Client: What chemical problem does this site on a Cellvibrionaceae NUDIX domain-containing protein pose for an antibody Fv?

The target sequence is: MDKACPVVLRNRENQLEILAFRHPLAGTQLVKGTIEPGEASFAASQRELFEEAGITLKAKDQLLKWQRRPDEPIWDIWVMEPGDHLPDCWDHYCEDDGGRLFHYFWHPLSLSTDSEWHPVFVDALTAIRETIVNTQHWRVK

The starting Fv is: VH: QVQLVQSGAEVKKPGASVKVSCKAFGYTFDYYAIHWVRQAPGQGLEWVGWIWPKNGHTRYAQKFQGRVTMTRDTSISTAYMELSRLRSDDTAVYYCARFDFDDDDGGQDYWGQGTMVTVSS VL: DIQMTQSPSSVSASVGDRVTIACQASQSIGRQLNWYQQRPGKAPQLLIYKSSKLASGVPSRFSGSGSGTDFTLTINSLQPEDFATYYCQQDYDLPLTFGGGTKLEIK

The predicted pose of the binder on its target:
């Protein structure tokens, strides 16, 4: 089943950062969730962000449709409203899927991922970075 | 069909090391963590640690930190657990397992058949 | 570490009985509680995940409930194949921890 992925960005001292979280078992990830039957992907992005991160932001632009492998779900990746007003980190108890505490933080978009990142999300972040870098404001040197 | 097949039983003396293998079949090995769980005779289950095969990242239970090393060979879809400086209370069946924690296909687990490790003088 | 306390350690019951097994976590774990069945000489097998969801192929006579710190496995209308040891296990945080087990014996 296809996935929605709400990308939240902020600008901090001329550096673009992406919202990520630490799952206590699976490592560092981005918010992602299943699009429900009859649900628009932008609406799924907003709902999943609220459920998993406890924040309310509207979807602004569809960034890309991304598929890691032909037999895996398509991710509909949306850029949300800017997160410049959000804290530098926070904990959110996500009640979905049995309840779990997630620790949210910001990852500089130009920074390579470390071994704490879940491998699927290393691939997703690479695709997101490449798409964003196509503009002059986001170019990585 | 997903299957985990472990190496055979081992008899070791105190102070030795043991290396147990776990070969995975029927799925993409790199994308799922392999857990190691042990069970002493007549006792309960105890988590030893896990390894993420794609990047080799590991976590160990504190009581095994410094004595356990988990590795993998992705070319043959095989995980390994090595336990050093063996003691008699390390005598147990050692299982490898795959647990799906954050996947939409949760509600499945896969266990190896277990490897008996006996530590005696 | 999150301690899992299971009770009773053993129970004797007859075919057709209803059996209840309790599991308590040392801190809130939401619904991140799994139940396993282990028959003698075999690896454990998942019965219940997320406190109350049946694993694939598990008979409906098994049910689970609870949230936070207190959890229950219930077996309705006990069958001969249900005489085994049952473990609870939390996957809320590392290290993963198991209850001490409950051995279910035929009366």
């Amino acid at each position: 089943m296809d996935k929605a992925c709400p990308v939240v960005l902020r600008n901090r001292e001329n550096q673009l950062e992406i919202l990520a979280f630490r799952h206590p078992l699976a490592g560092t990830q981005l918010v992602k969730g299943t699009i429900e039957p009859g649900e628009a992907s932008f609406a799924a992005s907003q709902r999943e962000l609220f459920e998993e991160a406890g924040i309310t932001l509207k979807a602004k632009d569809q960034l890309l449709k991304w598929q890691r492998r032909p037999d895996e779900p398509i991710w509909d990746i949306w850029v949300m409203e800017p997160g410049d007003h959000l804290p530098d980190c926070w904990d959110h108890y996500c009640e979905d899927d049995g309840g779990r505490l997630f620790h949210y933080f910001w990852h500089p978009l130009s920074l390579s991922t470390d071994s704490e990142w879940h491998p699927v999300f290393v691939d997703a972040l690479t695709a997101i970075r490449e798409t964003i870098v196509n503009t002059q404001h986001w170019r990585v040197k | 069909q997903v299957q985990l097949v472990q190496s055979g039983a081992e008899v070791k003396k105190p102070g030795a090391s043991v290396k147990v293998s776990c070969k995975a079949f029927g799925y993409t090995f790199d994308y799922y963590a392999i857990h190691w769980v042990r069970q002493a005779p007549g006792q309960g289950l105890e988590w030893v640690g896990w390894i993420w095969p794609k990047n080799g990242h590991t976590r160990y239970a504190q009581k095994f930190q410094g004595r356990v090393t988990m590795t993998r060979d992705t070319s043959i879809s095989t995980a390994y657990m090595e336990l050093s400086r063996l003691r008699s209370d390390d005598t147990a069946v050692y299982y490898c397992a795959r647990f799906d924690f954050d996947d939409d296909d949760g509600g499945q687990d896969y266990w190896g058949q277990g490897t008996m490790v006996t530590v005696s003088s | 570490d999150i301690q899992m306390t299971q009770s009773p350690s053993s129970v004797s019951a007859s075919v057709g009985d209803r059996v209840t097994i309790a599991c308590q976590a040392s801190q809130s774990i939401g619904r991140q509680l799994n139940w396993y069945q282990q028959r003698p000489g075999k690896a454990p097998q998942l019965l219940i995940y997320k406190s109350s969801k049946l694993a694939s192929g598990v008979p409906s006579r098994f049910s689970g409930s609870g949230s936070g710190t207190d959890f229950t496995l219930t077996i309705n209308s006990l069958q001969p194949e249900d005489f085994a040891t049952y473990y609870c296990q939390q996957d809320y945080d590392l290290p993963l921890t198991f209850g001490g087990g409950t051995k279910l014996e035929i009366k």

Consultant: The site is mostly loops, mixing acidic and basic side chains with exposed backbone and small nonpolar patches, so a binder faces several kinds of chemistry at once. All structures and binding changes here are computed predictions, not laboratory measurements.

HC and LC mark the binder's heavy and light chains, and unprefixed residues are the target's. Numbering runs sequentially along each chain.

Client: Can you tell me whether LC Arg31Leu with LC Gln32Ser damages the interface?

Consultant: Yes, predicted binding suffers greatly. In CDR-L1, LC Arg31 hydrogen-bonds to the backbones of Glu95 and Gly98, while LC Gln32 bonds to Arg100 and the backbones of Asp97 and Gly99. Leucine has no side-chain donor and serine is short, which may explain it, but the variant cannot be placed reliably and neither edit can be singled out.

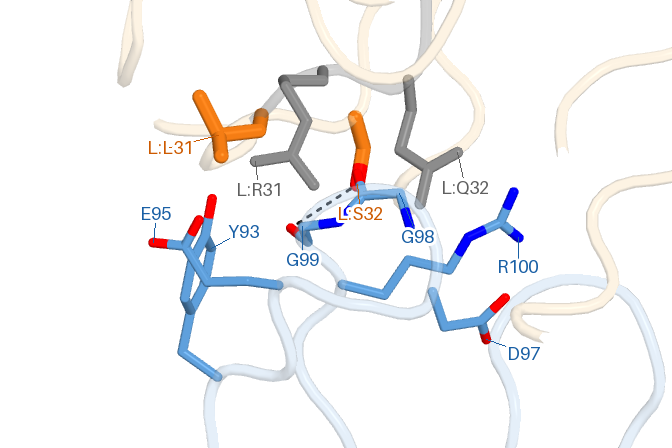
LC Arg31Leu and LC Gln32Ser beside Glu95, Asp97, Gly98 and Arg100, with old side chains gray, new ones orange and target residues blue. Dashes in these pictures mark polar contacts in a single prediction; the text goes by what most predictions agree on, which may be fewer bonds.

Client: True or false: LC Gly30Asn with LC Leu94Ile would outperform the running best.

Consultant: False, it is predicted to underperform badly. LC Gly30 only grazes Tyr93 and Gly98, and LC Leu94 in CDR-L3 rests against Leu25. Losing glycine's flexibility or shifting the leucine's branch point could spoil the fit, though no dependable pose shows which.

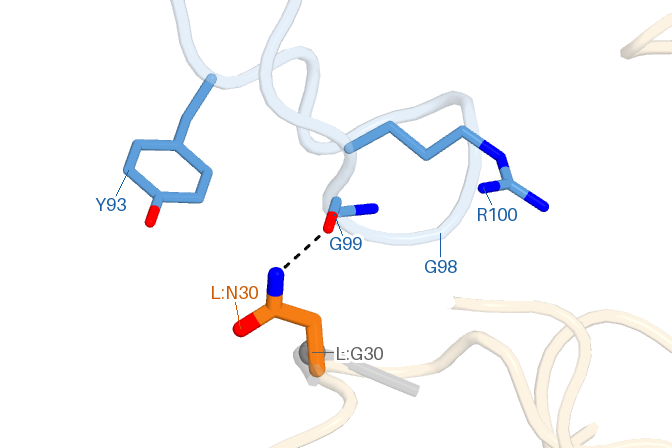
LC Gly30Asn near Tyr93 and Gly98.

Client: I wonder whether LC Gln32Asn alone makes a weaker binder.

Consultant: Yes, it is predicted to be weaker, and its placement is uncertain. Asparagine keeps the amide but is one carbon shorter, so it may not span the gap to Asp97, Gly99 and Arg100.

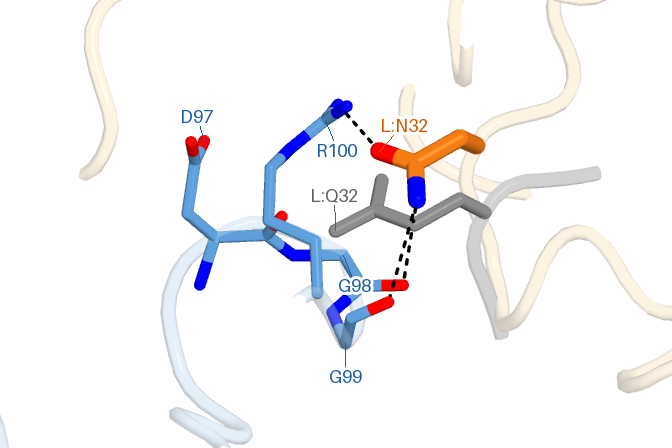
LC Gln32Asn beside Asp97, Gly99 and Arg100.

Client: Does LC Tyr92Leu damage the interface?

Consultant: Yes, modelled binding suffers severely, leaving the starting design as the running best. LC Tyr92 in CDR-L3 bonds to Arg100 through its backbone, which leucine could also do. With no trustworthy new pose, the contacts leave this loss unexplained.

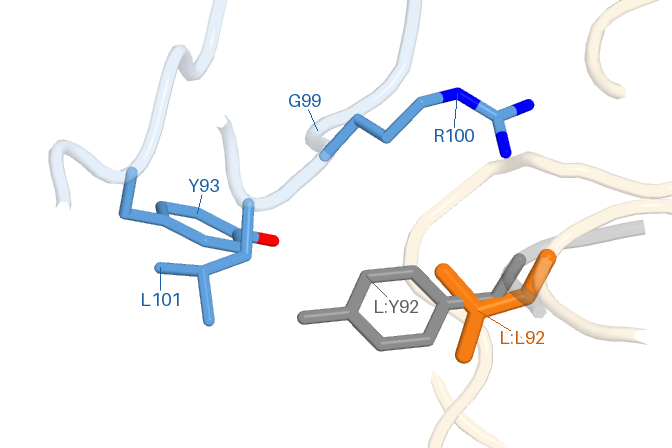
LC Tyr92Leu near Tyr93 and Arg100.

Client: True or false: HC Lys54Tyr together with LC Tyr92Leu would beat the running best.

Consultant: True, it is predicted to bind better, and both edits carry forward. HC Lys54 in CDR-H2 forms a salt bridge with Asp123 but lies near the positive Arg68. Tyrosine sheds both interactions, still lies against Pro119, and hydrogen-bonds to the Ser115 and Trp117 backbones. LC Leu92 keeps its backbone bond to Arg100, and LC Lys50 gains a salt bridge with Asp97. Since the leucine alone fares badly, the tyrosine probably drives the gain.

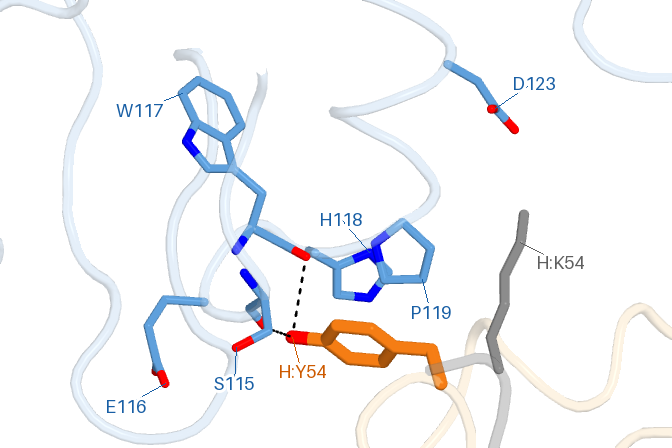
HC Lys54Tyr among Ser115, Trp117, Pro119 and Asp123.

Client: Might HC Ala33His make this a weaker binder?

Consultant: Not weaker; it is predicted to be stronger, and becomes the running best. HC Ala33 in CDR-H1 has no consistent contact, whereas histidine just reaches Leu25 and Ala26. HC Tyr31 now also meets His118, and HC Trp52 meets Gly27, so the benefit may come from settling neighbouring rings.

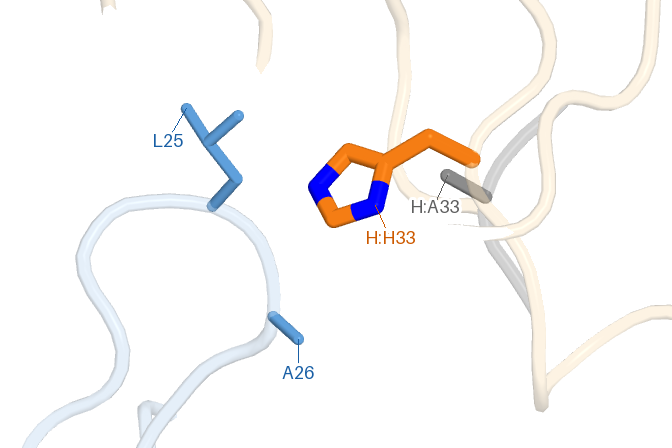
HC Ala33His beside Leu25 and Ala26.

Client: Would HC Asp104Asn harm the interface?

Consultant: Yes, computed binding falls steeply. In the running best, HC Asp104 in CDR-H3 forms a salt bridge with Lys32 and bonds to the Thr34 backbone. Neutral asparagine merely brushes Lys3 and Lys32, suggesting that these lysines need a negative partner. CDR-H1 also loses contacts with Arg69 and Glu72.

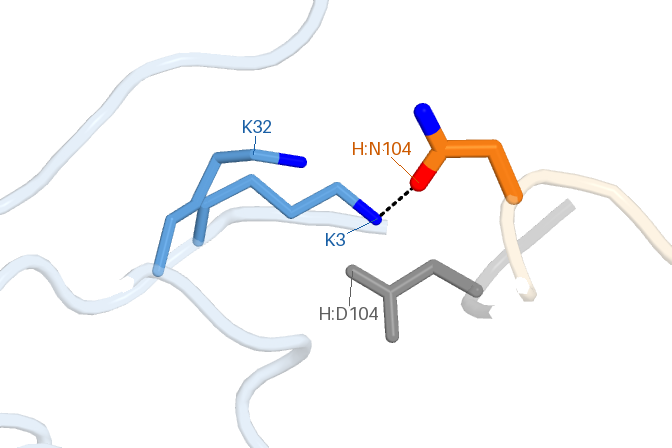
HC Asp104Asn near Lys3 and Lys32, with the old binder laid onto the new pose.

Client: True or false: HC Tyr54Arg with HC Asn55Ser would outperform the running best.

Consultant: False, it is expected to fall far behind. Arginine keeps the contact with Pro119, but serine loses HC Asn55's hydrogen bond to the Ser115 backbone, and HC Tyr31 lets go of Glu72 and His118. The restored positive charge, the shorter serine or both could be responsible.

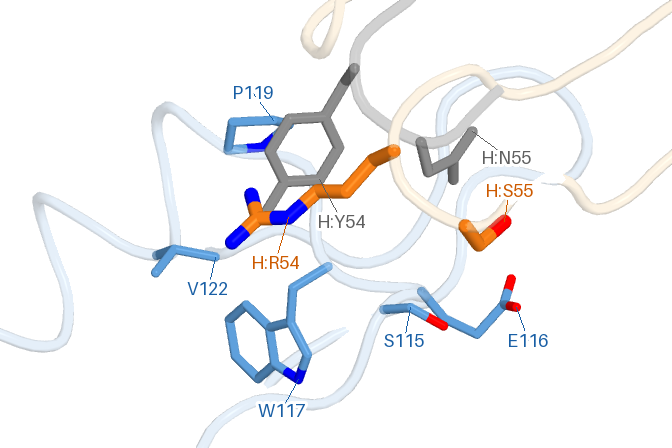
HC Tyr54Arg and HC Asn55Ser near Ser115 and Pro119.

Client: Is the binder weaker with HC Asn55Ser by itself?

Consultant: Yes, much weaker in the prediction, with no reliable bound arrangement. Serine is thus enough for a large loss, plausibly because it falls short of the Ser115 backbone that asparagine reaches.

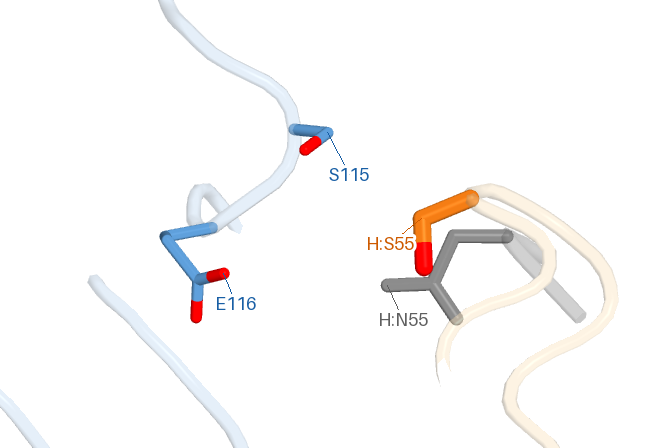
HC Asn55Ser beside Ser115 and Glu116.

Client: Does HC Tyr54Phe with LC Arg31Lys damage the interface?

Consultant: Yes, predicted binding suffers heavily. Phenylalanine still covers Pro119, and lysine holds on to Gly98, but arginine's salt bridge and hydrogen bond to Glu95 disappear. That hints at a need for the broad guanidinium group, although the missing tyrosine hydroxyl cannot be ruled out.

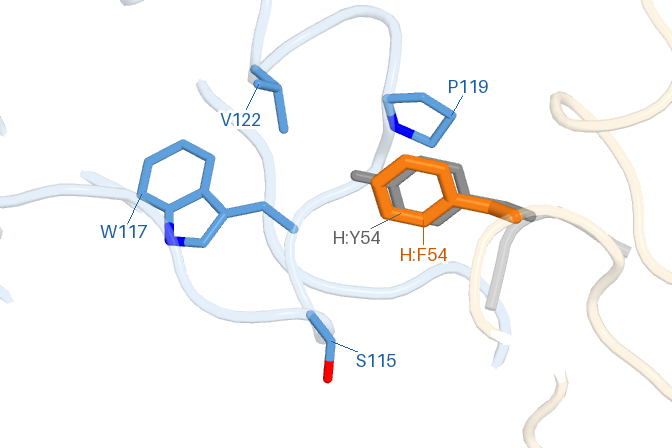
HC Tyr54Phe near Ser115, Trp117 and Pro119.

Client: True or false: LC Leu94Tyr would bind better than the running best.

Consultant: False, it is modelled to bind worse. Tyrosine keeps the contact with Leu25 and adds a bond to its backbone, yet HC Trp50 loses Leu25, HC Trp52 loses Gly27 and HC Tyr31 loses His118. The larger ring may push the heavy chain out of position.

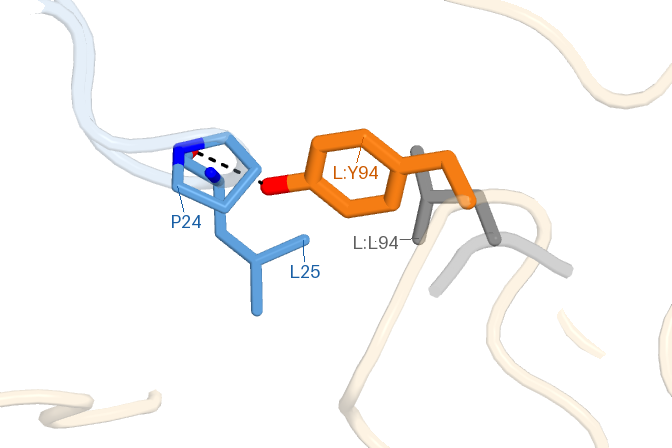
LC Leu94Tyr beside Pro24 and Leu25.

Client: I wonder if HC Asp102Glu weakens binding.

Consultant: It strengthens predicted binding, in fact, and joins the running best. HC Asp102 in CDR-H3 has a salt bridge with Lys32, while the longer glutamate only skims Leu25 and Ala26. These contacts do not explain the gain.

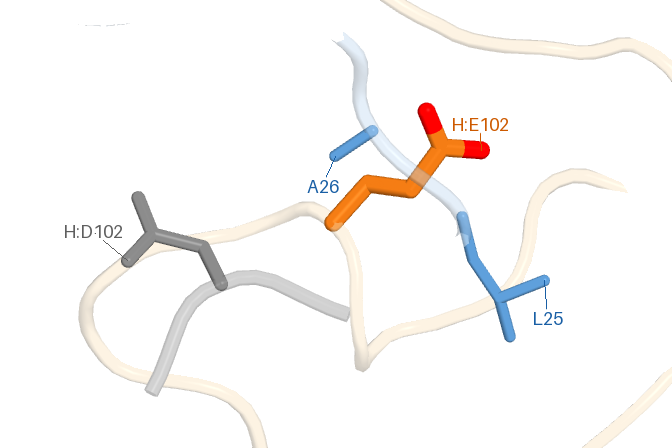
HC Asp102Glu near Leu25 and Ala26, with the old binder laid onto the new pose.

Client: On this background, does HC Asn55Ser damage the interface?

Consultant: Yes, computed binding again drops sharply. The hydrogen bond to the Ser115 backbone dwindles to a glancing touch, supporting the idea that asparagine's reach matters.

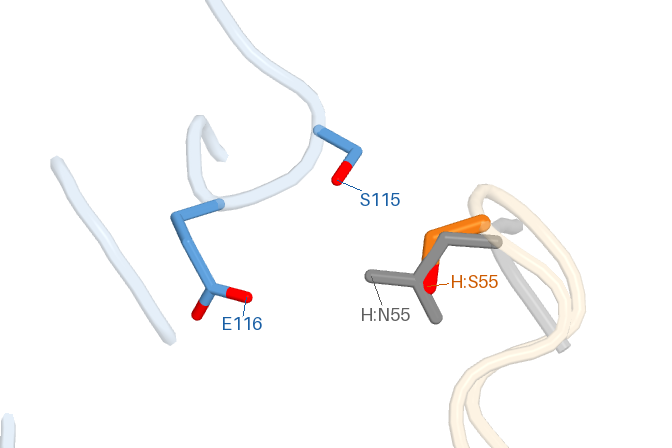
HC Asn55Ser near Ser115 and Glu116.

Client: True or false: HC Asp104Asn with LC Asp91Ala would outperform the running best.

Consultant: False, it is predicted to do far worse. HC Asp104's salt bridges with Lys3 and Lys32 vanish, as does LC Asp91's with Arg100, although alanine keeps the backbone bond there. Lost charge pairing is the likely cause, but the HC edit is costly alone in an earlier variant, so the LC edit's share is unknown.

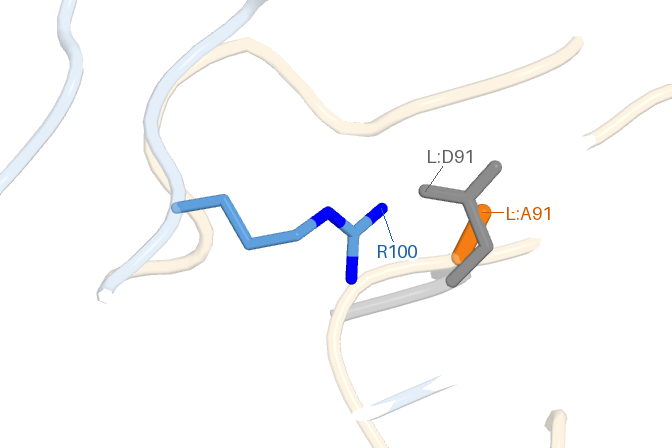
LC Asp91Ala beside Arg100.

Client: Which design is best overall?

Consultant: The one carrying HC Ala33His, HC Lys54Tyr, HC Asp102Glu and LC Tyr92Leu. It is predicted to bind far better than the start, with moderate confidence in the modelled interface.

Its sequence is: VH: QVQLVQSGAEVKKPGASVKVSCKAFGYTFDYYHIHWVRQAPGQGLEWVGWIWPYNGHTRYAQKFQGRVTMTRDTSISTAYMELSRLRSDDTAVYYCARFDFEDDDGGQDYWGQGTMVTVSS VL: DIQMTQSPSSVSASVGDRVTIACQASQSIGRQLNWYQQRPGKAPQLLIYKSSKLASGVPSRFSGSGSGTDFTLTINSLQPEDFATYYCQQDLDLPLTFGGGTKLEIK

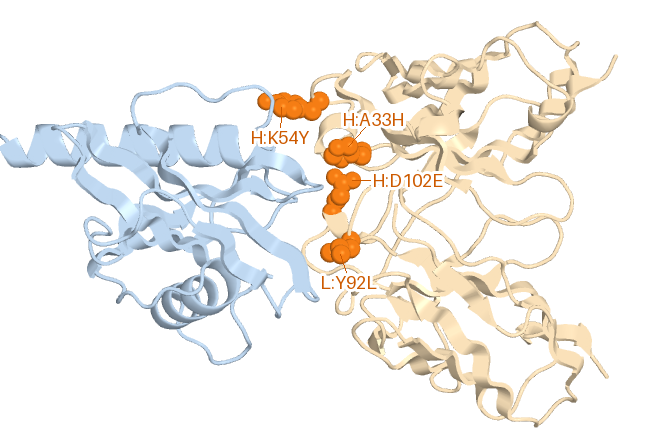
The final complex, with the target pale blue, the binder pale orange and side chains that differ from the start as orange spheres.

Client: What does this target want from a binder?

Consultant: The predictions favor an acid at HC 104 facing Lys3 and Lys32, and amides long enough to reach target backbone: asparagine at HC 55 and glutamine at LC 32. Less directly, they support LC Arg31 against Glu95 and Gly98, and LC Asp91 against Arg100.

They also favor aromatic packing around His118 and Pro119 from HC Tyr31, HC Trp52 and HC Tyr54, with leucine at LC 94 against Leu25. Histidine at HC 33 and glutamate at HC 102 are preferred despite little direct contact.

Avoid neutralizing HC Asp104, shortening those amides or putting a bulky ring at LC 94, where a new hydrogen bond does not appear to repay the packing lost nearby.